Mutating a minibinder against a DUF952 domain-containing protein

The target is a DUF952 domain-containing protein from Chlorophyta.

Target sequence: MAAAEAAPLFHMVQESLWTAAKASGKPYFPPTYEQDGFIHLTADARFLLGIGNHFYKSVPGNWLLLCLDPARLTAKVAFEPAAPVGSTSSDGLTAEKEDAPLFPHLYGTIDYEAVRSELAIERDDSGAFLAIPSLGIR

Starting minibinder sequence: MSLAEKALKALVKVLKKVFKEYDDMDKARKDLVERHDIPSNKRDDPRDAVKYFAVEQVLKEYPEASPNIIGQLIINAHRLYDEFLEELKKR

This is the structural model for those sequences.
């Protein structure tokens, strides 16, 4: 199974929002979707904790990392220069380099069937995104 | 100058200051852990503490940073730490 699958894409979400979405059966959209027009995904796991700490540290509660099978996503995924969450387009210094990071933007909802796993993100008492133990990320 | 360029220059400046102020990165680690909010799993290794500190200082200055800039800071902090550590060993 793993040998035939594409590399996963990642999405961080509040556990309460994800649980409510699944219970409702309605399409999931993060709170920023209306402003951004897409869902922010991440392909490079090295960036996850930094992104969480920068954008979500002040948001209380448990957070999950959704590990997504891109083959089961029905909406368009475009690898684009990243923008701040809920903000205008970024100005990427490394956008002109071959190895500049591009970020997957999903122009629609996350199909529930695309979720391979829901991984815990460890936080400390200050709300810092500390680790994702299942991926060995700290 | 672009936001990414400003952020990366700020990263170089923060790291250079740490490596100029301290001859021993374990001493830098101890001081940073005492004076700043370093996550508990980054306090025991100077590579973790110093890089975390430097990236966080830059992101406090540039709260509008995109995920692309955050990724660039993380990648460059790793590279710059190694370069400056190597330079420190030659003193």
């Amino acid at each position: 199974m793993a040998a035939a699958e594409a590399a996963p894409l990642f999405h961080m979400v509040q556990e309460s929002l994800w649980t409510a979405a699944k219970a409702s059966g309605k399409p999931y959209f993060p709170p920023t979707y209306e402003q951004d027009g897409f869902i922010h995904l991440t392909a490079d796991a090295r960036f996850l904790l930094g992104i969480g700490n920068h954008f979500y540290k002040s948001v209380p509660g448990n957070w999950l990392l959704l590990c997504l099978d891109p083959a089961r996503l029905t909406a368009k995924v475009a690898f684009e220069p990243a923008a701040p969450v809920g903000s205008t387009s970024s100005d990427g210094l490394t956008a002109e380099k071959e190895d500049a990071p591009l970020f997957p933007h999903l122009y629609g909802t996350i199909d529930y069937e695309a979720v391979r796993s829901e991984l815990a993100i460890e936080r400390d008492d200050s709300g810092a995104f500390l680790a994702i133990p299942s991926l060995g990320i700290r | 100058m672009s936001l990414a360029e400003k952020a990366l220059k700020a990263l170089v400046k923060v790291l250079k200051k740490v490596f100029k102020e301290y001859d021993d990165m374990d001493k830098a680690r101890k001081d940073l852990v005492e004076r700043h909010d370093i996550p508990s799993n980054k306090r025991d290794d100077p590579r973790d503490a110093v890089k975390y500190f430097a990236v966080e200082q830059v992101l406090k200055e540039y709260p509008e940073a995109s995920p692309n800039i955050i990724g660039q800071l993380i990648i460059n902090a790793h590279r710059l730490y190694d370069e400056f550590l190597e330079e420190l060993k030659k003193r």

All structures and binding outcomes described here are computational predictions, and none has been measured.

What L3F+S66M+I74V does, basically, is sharply reduce predicted binding relative to the starting design. Originally, binder S66 lies against the target loop A82, A83 and P84, I74 rests on target F47, and L3 grazes target D91. The mutant cannot be placed reliably on the target, so the three mutations cannot be judged separately. The starting design remains the current lead.

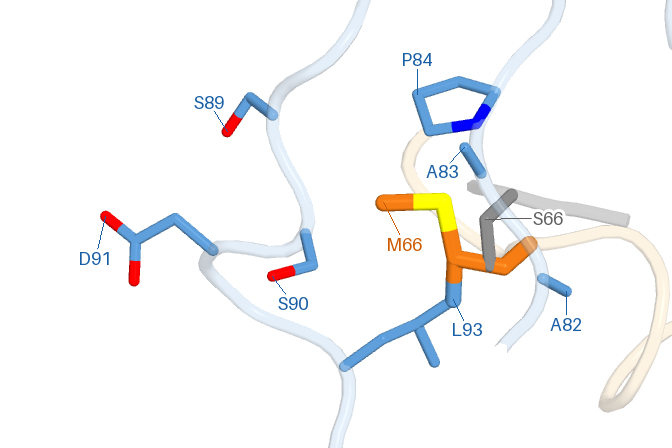
S66M is shown near target A82, A83 and P84, with the old side chain gray, the new one orange and target residues blue. The close-ups each come from a single predicted structure, whose polar contacts are dashed; the text follows the consensus of the predictions, so the two can differ.

The K42Q variant is expected to lose much of the current lead's affinity. Binder K42, in a loop, only brushes target L130 and R138. Glutamine removes its positive charge, and the model no longer finds a convincing bound arrangement. Such faint contacts do not explain so large a loss, and the mutation is set aside.

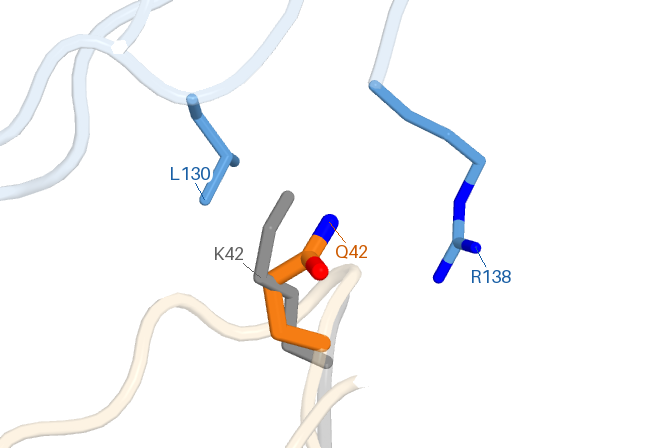
K42Q is laid onto the earlier design's pose, beside target L130 and R138.

For E64G+I74L, predicted affinity is greatly diminished versus the current lead. Binder E64 is a loop residue that skims target P84, while I74 meets target F47 from helix 4. Glycine loosens a loop and leucine reshapes a hydrophobic contact, but without a dependable model of the complex, neither can be singled out. The lead is unchanged.

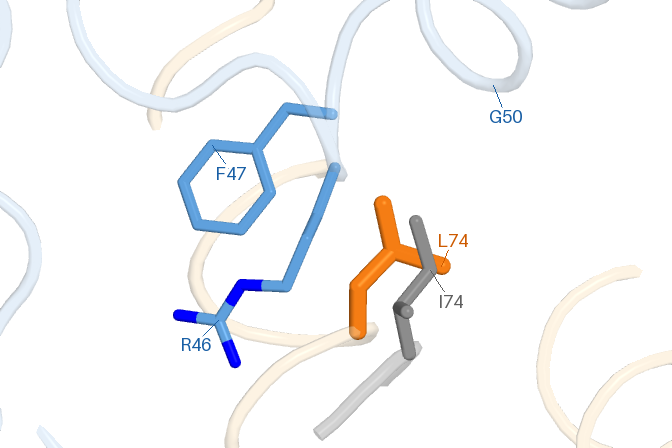
I74L is shown with target R46, F47 and G50.

P67I+I75E is predicted to be unfavorable for binding. Binder P67, at the start of helix 4, nestles among target I51, F55, A82 and F103, and I75 leans on target F47. The mutant's placement is uncertain. Losing the compact proline ring or bringing a charge to a hydrophobic contact could each be costly, and neither mutation is kept.

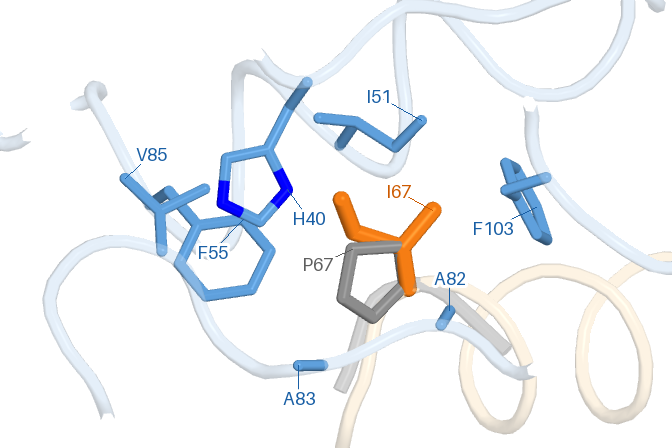
P67I is shown among target residues including I51, F55, A82 and F103.

Modelled binding after D48N+I69M is far worse than that of the current lead. Binder D48, in helix 3, forms a salt bridge with target R138, whereas I69 in helix 4 hardly reaches target D91. Neutral asparagine cannot preserve the charge pair, which may matter, but no trustworthy complex emerges to separate this from the effect of methionine. Both are dropped.

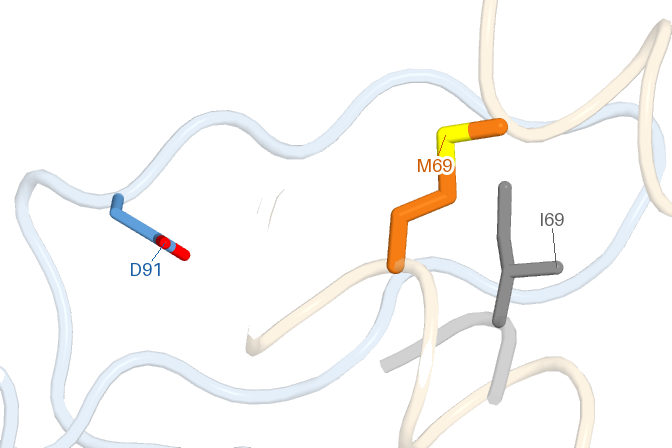
I69M is shown with target D91.

The computed effect of P63W+A65Y is a steep reduction in binding. Binder P63 and A65 lie in the loop before helix 4, and both hydrogen-bond to target H54 through their backbones. Two large aromatic side chains might distort the loop that presents those groups, although the mutant's position is too uncertain to tell. The starting design stays in the lead.

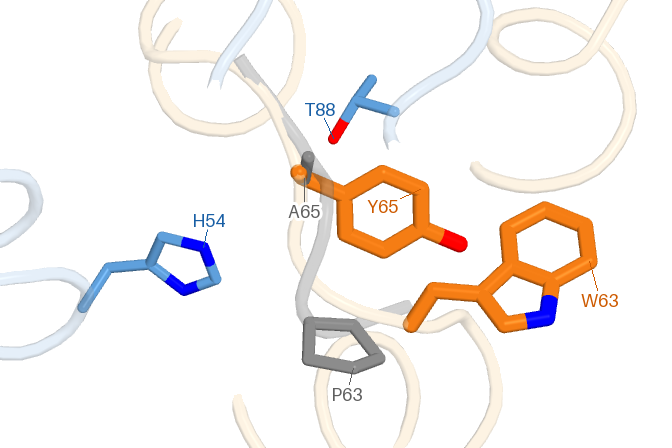
P63W and A65Y are shown with target H54 and T88.

The E64G+N68D+Q72L variant is predicted to gain substantial affinity for the target. Binder N68 makes only glancing contacts, but D68 hydrogen-bonds to target H40, H105 and the backbone of A83, and sits against A82 and F103. A carboxylate is well suited to accepting bonds from histidines and a backbone amide. Binder L72 keeps the glutamine's contact with target P101 and extends it to A82 and F103, a nonpolar patch that suits leucine. G64 lightly touches target V85.

The binder also shifts, gaining a hydrogen bond from its Y52 to target K57 and losing the salt bridge from its D48 to target R138, while its P67 trades target A82 and F103 for H40. The aspartate network is an attractive explanation for the gain, but no mutation is isolated. All three are carried forward in the new lead.

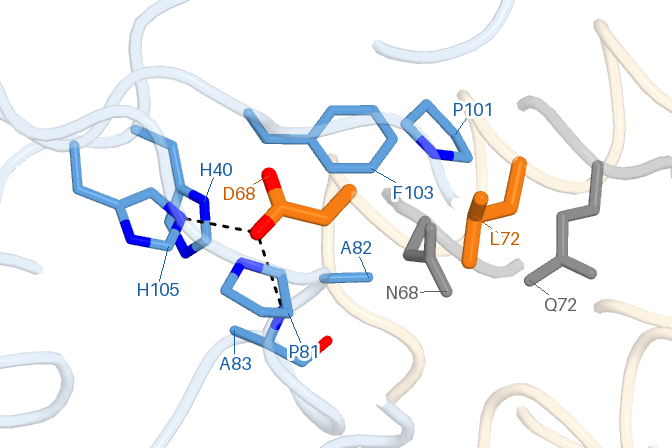
N68D and Q72L are shown with target residues including H40, A82, P101, F103 and H105.

With S40L+P67A+I70K, predicted affinity is much diminished versus the current lead. Binder P67 contacts target H40, I51 and F55, I70 lies against target I51, H54 and F55, and S40 just reaches target L130. No reliable complex is obtained. Shrinking proline and introducing a charged lysine may both weaken this largely hydrophobic patch, and the mutant is discarded.

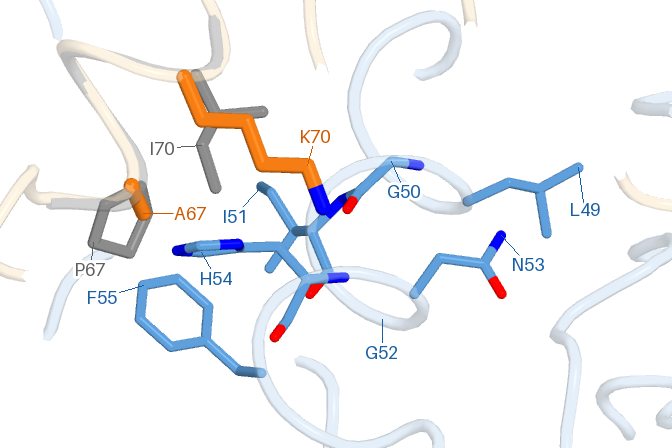
P67A and I70K are laid onto the earlier design's pose, near target I51, H54 and F55.

H78F is computed to be unfavorable for binding. Binder H78, farther along helix 4, has no persistent partner on the target, whereas phenylalanine settles against target R46. The contacts do not explain the decline, which shows that an added contact need not improve a design. Histidine stays.

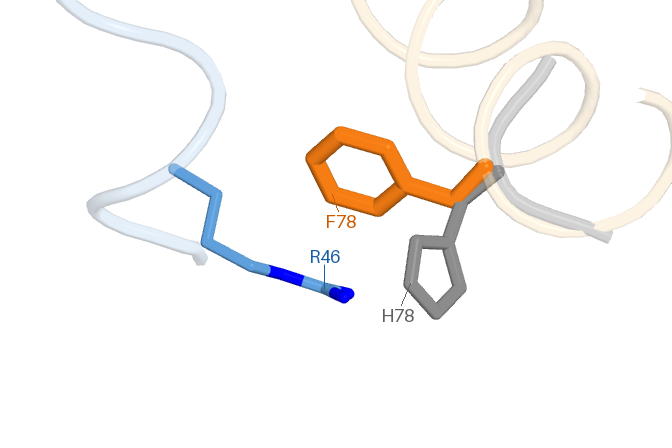
H78F is shown with target R46.

Binding after I69G is expected to be worse than that of the current lead. Binder I69 grazes target A82 and A83, and glycine gives up even that. Because glycine is also a poor helix former, the cost may come from loosening helix 4 right beside D68. Isoleucine is retained.

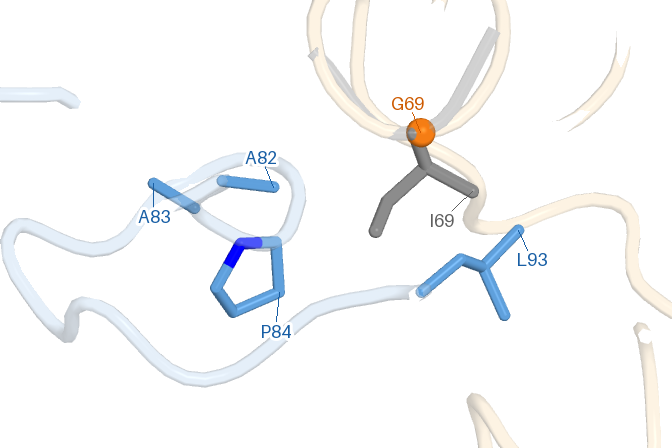
I69G is shown with target A82, A83, P84 and L93.

What S40D+L59I+D68T does in the model is greatly reduce binding. Binder S40 is marginal to target L130, L59 rests on target H54, and D68 bonds to target H40, H105 and A83. Neutral, branched threonine is unlikely to reproduce the carboxylate's network. This remains an inference, since the mutant has no well-defined bound position and carries two other mutations. The lead stands.

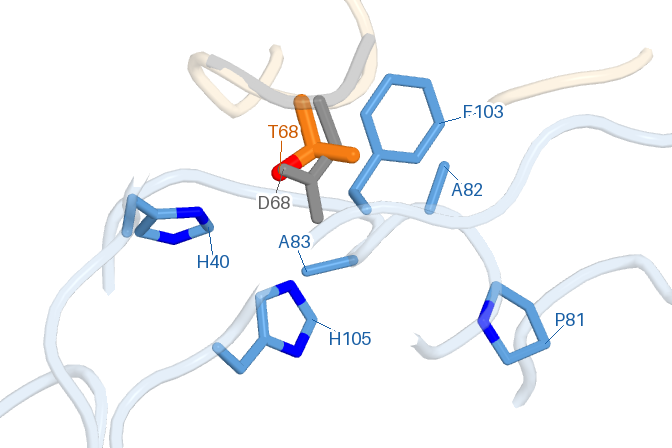
D68T is laid onto the earlier design's pose, with target residues including H40, A83 and H105.

The E5M+P67A+G71M variant is predicted to lose a great deal of affinity. Binder G71 in helix 4 scarcely meets target F47 and F103, while methionine reaches both, along with T42 and I51. However, A67 keeps only target I51, losing the proline's contacts with H40 and F55. The bond from binder Y52 to target K57 also disappears, as does binder L72's contact with target A82. Position 5 stays clear of the target. The losses may outweigh the new packing, or methionine may itself fit poorly, and nothing is kept.

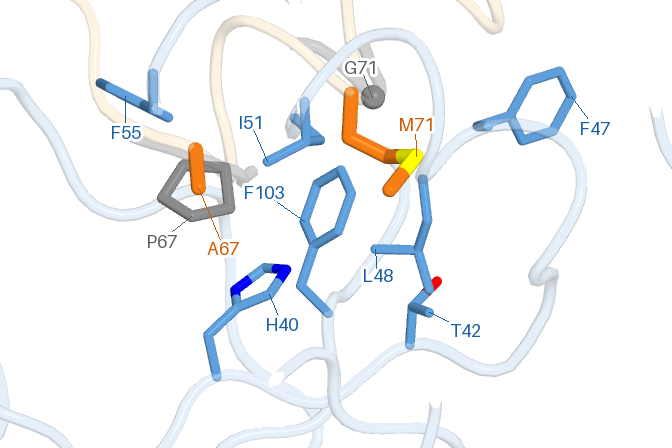
G71M and P67A are shown with target residues including H40, T42, F47, I51 and F103.

For S66F+D68H, computed affinity falls far below that of the current lead. Binder S66 and D68 both hydrogen-bond to the backbone of target A83, and D68 also engages target H40 and H105. Phenylalanine has no hydroxyl, and histidine is bulkier than aspartate and lacks its negative charge. Either could disrupt this polar cluster, but the complex is too uncertain to say which, and both are rejected.

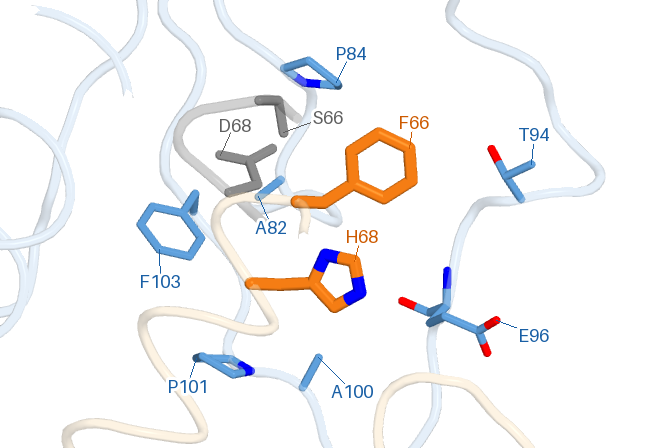
D68H and S66F are shown with target residues including A82, P84, P101 and F103.

K42Q+G71E is predicted to be strongly favorable for binding. In place of glycine's faint contacts, binder E71 lies against target F47, I51 and F103, presumably using the nonpolar stem of its side chain. Binder K42 had been bonding to the backbone of target R138, whereas Q42 only skims target N53. Nearby, binder D37 gains a salt bridge with target K57, P39 meets target N53, and S40 hydrogen-bonds to target D124. Binder Y52 and P63 lose their bonds to target K57 and H54, respectively, and binder P67 leaves target I51.

K42Q alone was predicted to be very damaging in the starting design, so it is tempting to credit G71E. The background has changed, though, and G71E is not tested alone. Both mutations enter the new lead.

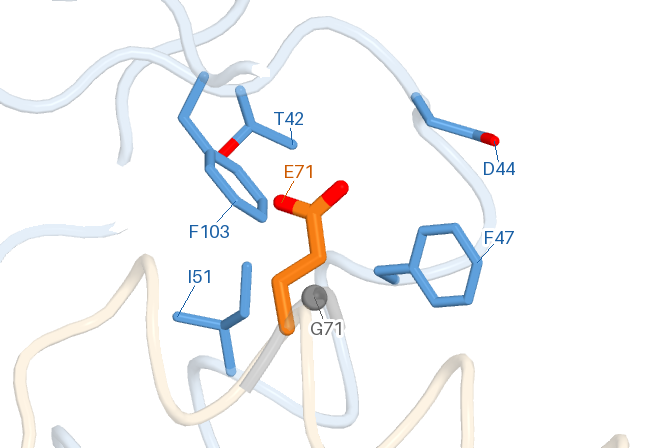
G71E is shown with target T42, D44, F47, I51 and F103.

Modelled binding after I74L is on par with that of the current lead. Leucine preserves the binder's contacts with target F47 and G50 but no longer reaches H54. In this background, the site appears to accept either hydrophobic shape. With no clear gain, I74 stays.

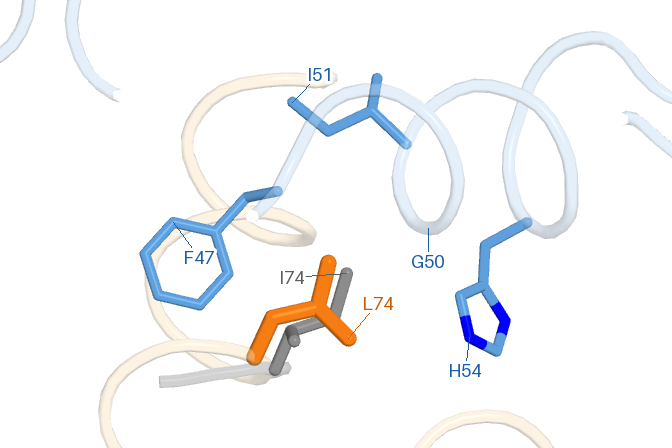
I74L is shown with target F47, G50, I51 and H54.

What L59V does, basically, is boost predicted binding. Binder L59 in helix 3 presses against target H54, and the shorter valine only grazes it. Elsewhere, binder P39, P67 and D68 gain packing with target A128, I51 and H40, respectively. Binder S40 loses its bond to target D124, E71 leaves target I51, and I74 leaves target H54. The smaller side chain may let the rest of the interface seat better, and L59V joins the lead.

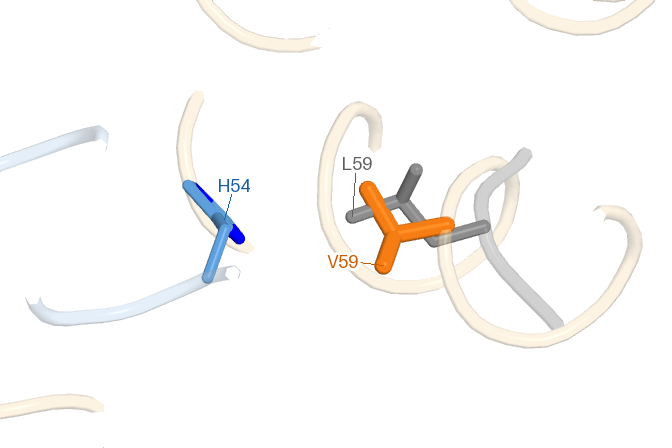
L59V is shown with target H54.

The G64F+I69V variant is expected to lose affinity for the target. Binder G64 now shares a backbone-to-backbone hydrogen bond with target V85, which vanishes with phenylalanine. V69 brushes only target A82, where isoleucine also reached A83 and P84, and binder D68 loses packing with target H40. New bonds from binder N41 and R47 to the target backbone at F129 and R138 evidently do not compensate. Glycine may allow the loop to approach V85, though its role is not isolated. The lead is unchanged.

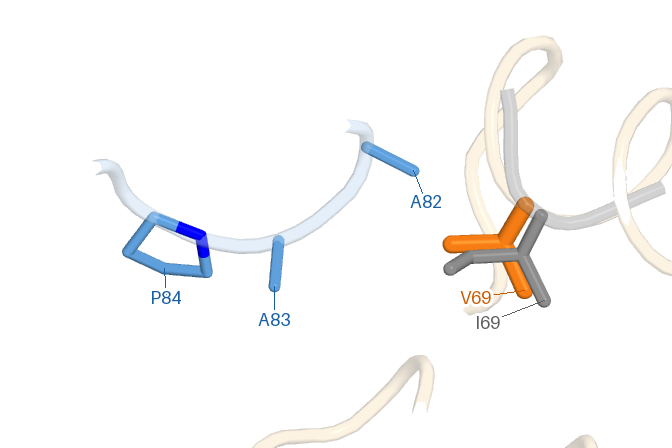
I69V is shown with target A82, A83 and P84.

With V55H+G64W, predicted affinity is greatly diminished versus the current lead. Binder V55 in helix 3 rests on target H54 and G64 bonds to target V85, but neither replacement holds a lasting target contact. Binder Y52 and E56 also lose target H54, and P39 loses target A128, although V59 moves onto H54 and binder E71 gains target T42 and I51. Bulk at either position may unseat the residues around H54, and neither mutation is kept.

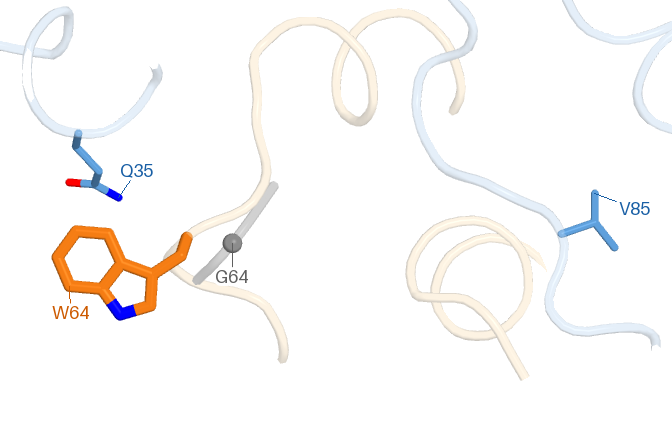
G64W is shown with target Q35 and V85.

The best design overall carries K42Q+L59V+E64G+N68D+G71E+Q72L. Its interface is modelled with confidence, and its predicted binding is far better than that of the starting design.

Final minibinder sequence: MSLAEKALKALVKVLKKVFKEYDDMDKARKDLVERHDIPSNQRDDPRDAVKYFAVEQVVKEYPGASPDIIELLIINAHRLYDEFLEELKKR

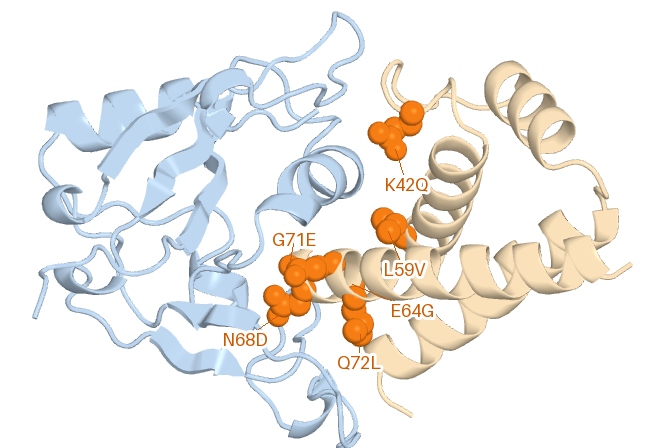
The final complex is shown with the target pale blue, the binder pale orange and side chains that differ from the start as orange spheres.

For this target, the predictions favor an interface built around binder helix 4 and the loop before it. The polar anchor is an aspartate at 68, bonding to target H40, H105 and A83, supported by a small serine at 66 and a glycine at 64 whose backbone meets target V85. Around it, the favored designs place proline at 67 and isoleucine at 70 against target I51 and F55, glutamate at 71 against F47 and F103, and leucine at 72 against P101. Aliphatic residues at 74 and 75 cover target F47, with isoleucine or leucine serving at 74. On binder helix 3, Y52, V55 and E56 engage target H54, and valine is preferred to leucine at 59. Farther out, binder D37 pairs with target K57, and N41 bonds to the backbone of target L130.

The predictions argue against glycine at binder position 69 and phenylalanine at 78. More tentatively, because these mutations come only in combinations, they disfavor bulky side chains across loop positions 63 to 66, replacing P67 or D68, histidine at 55, and charges at 70 or 75.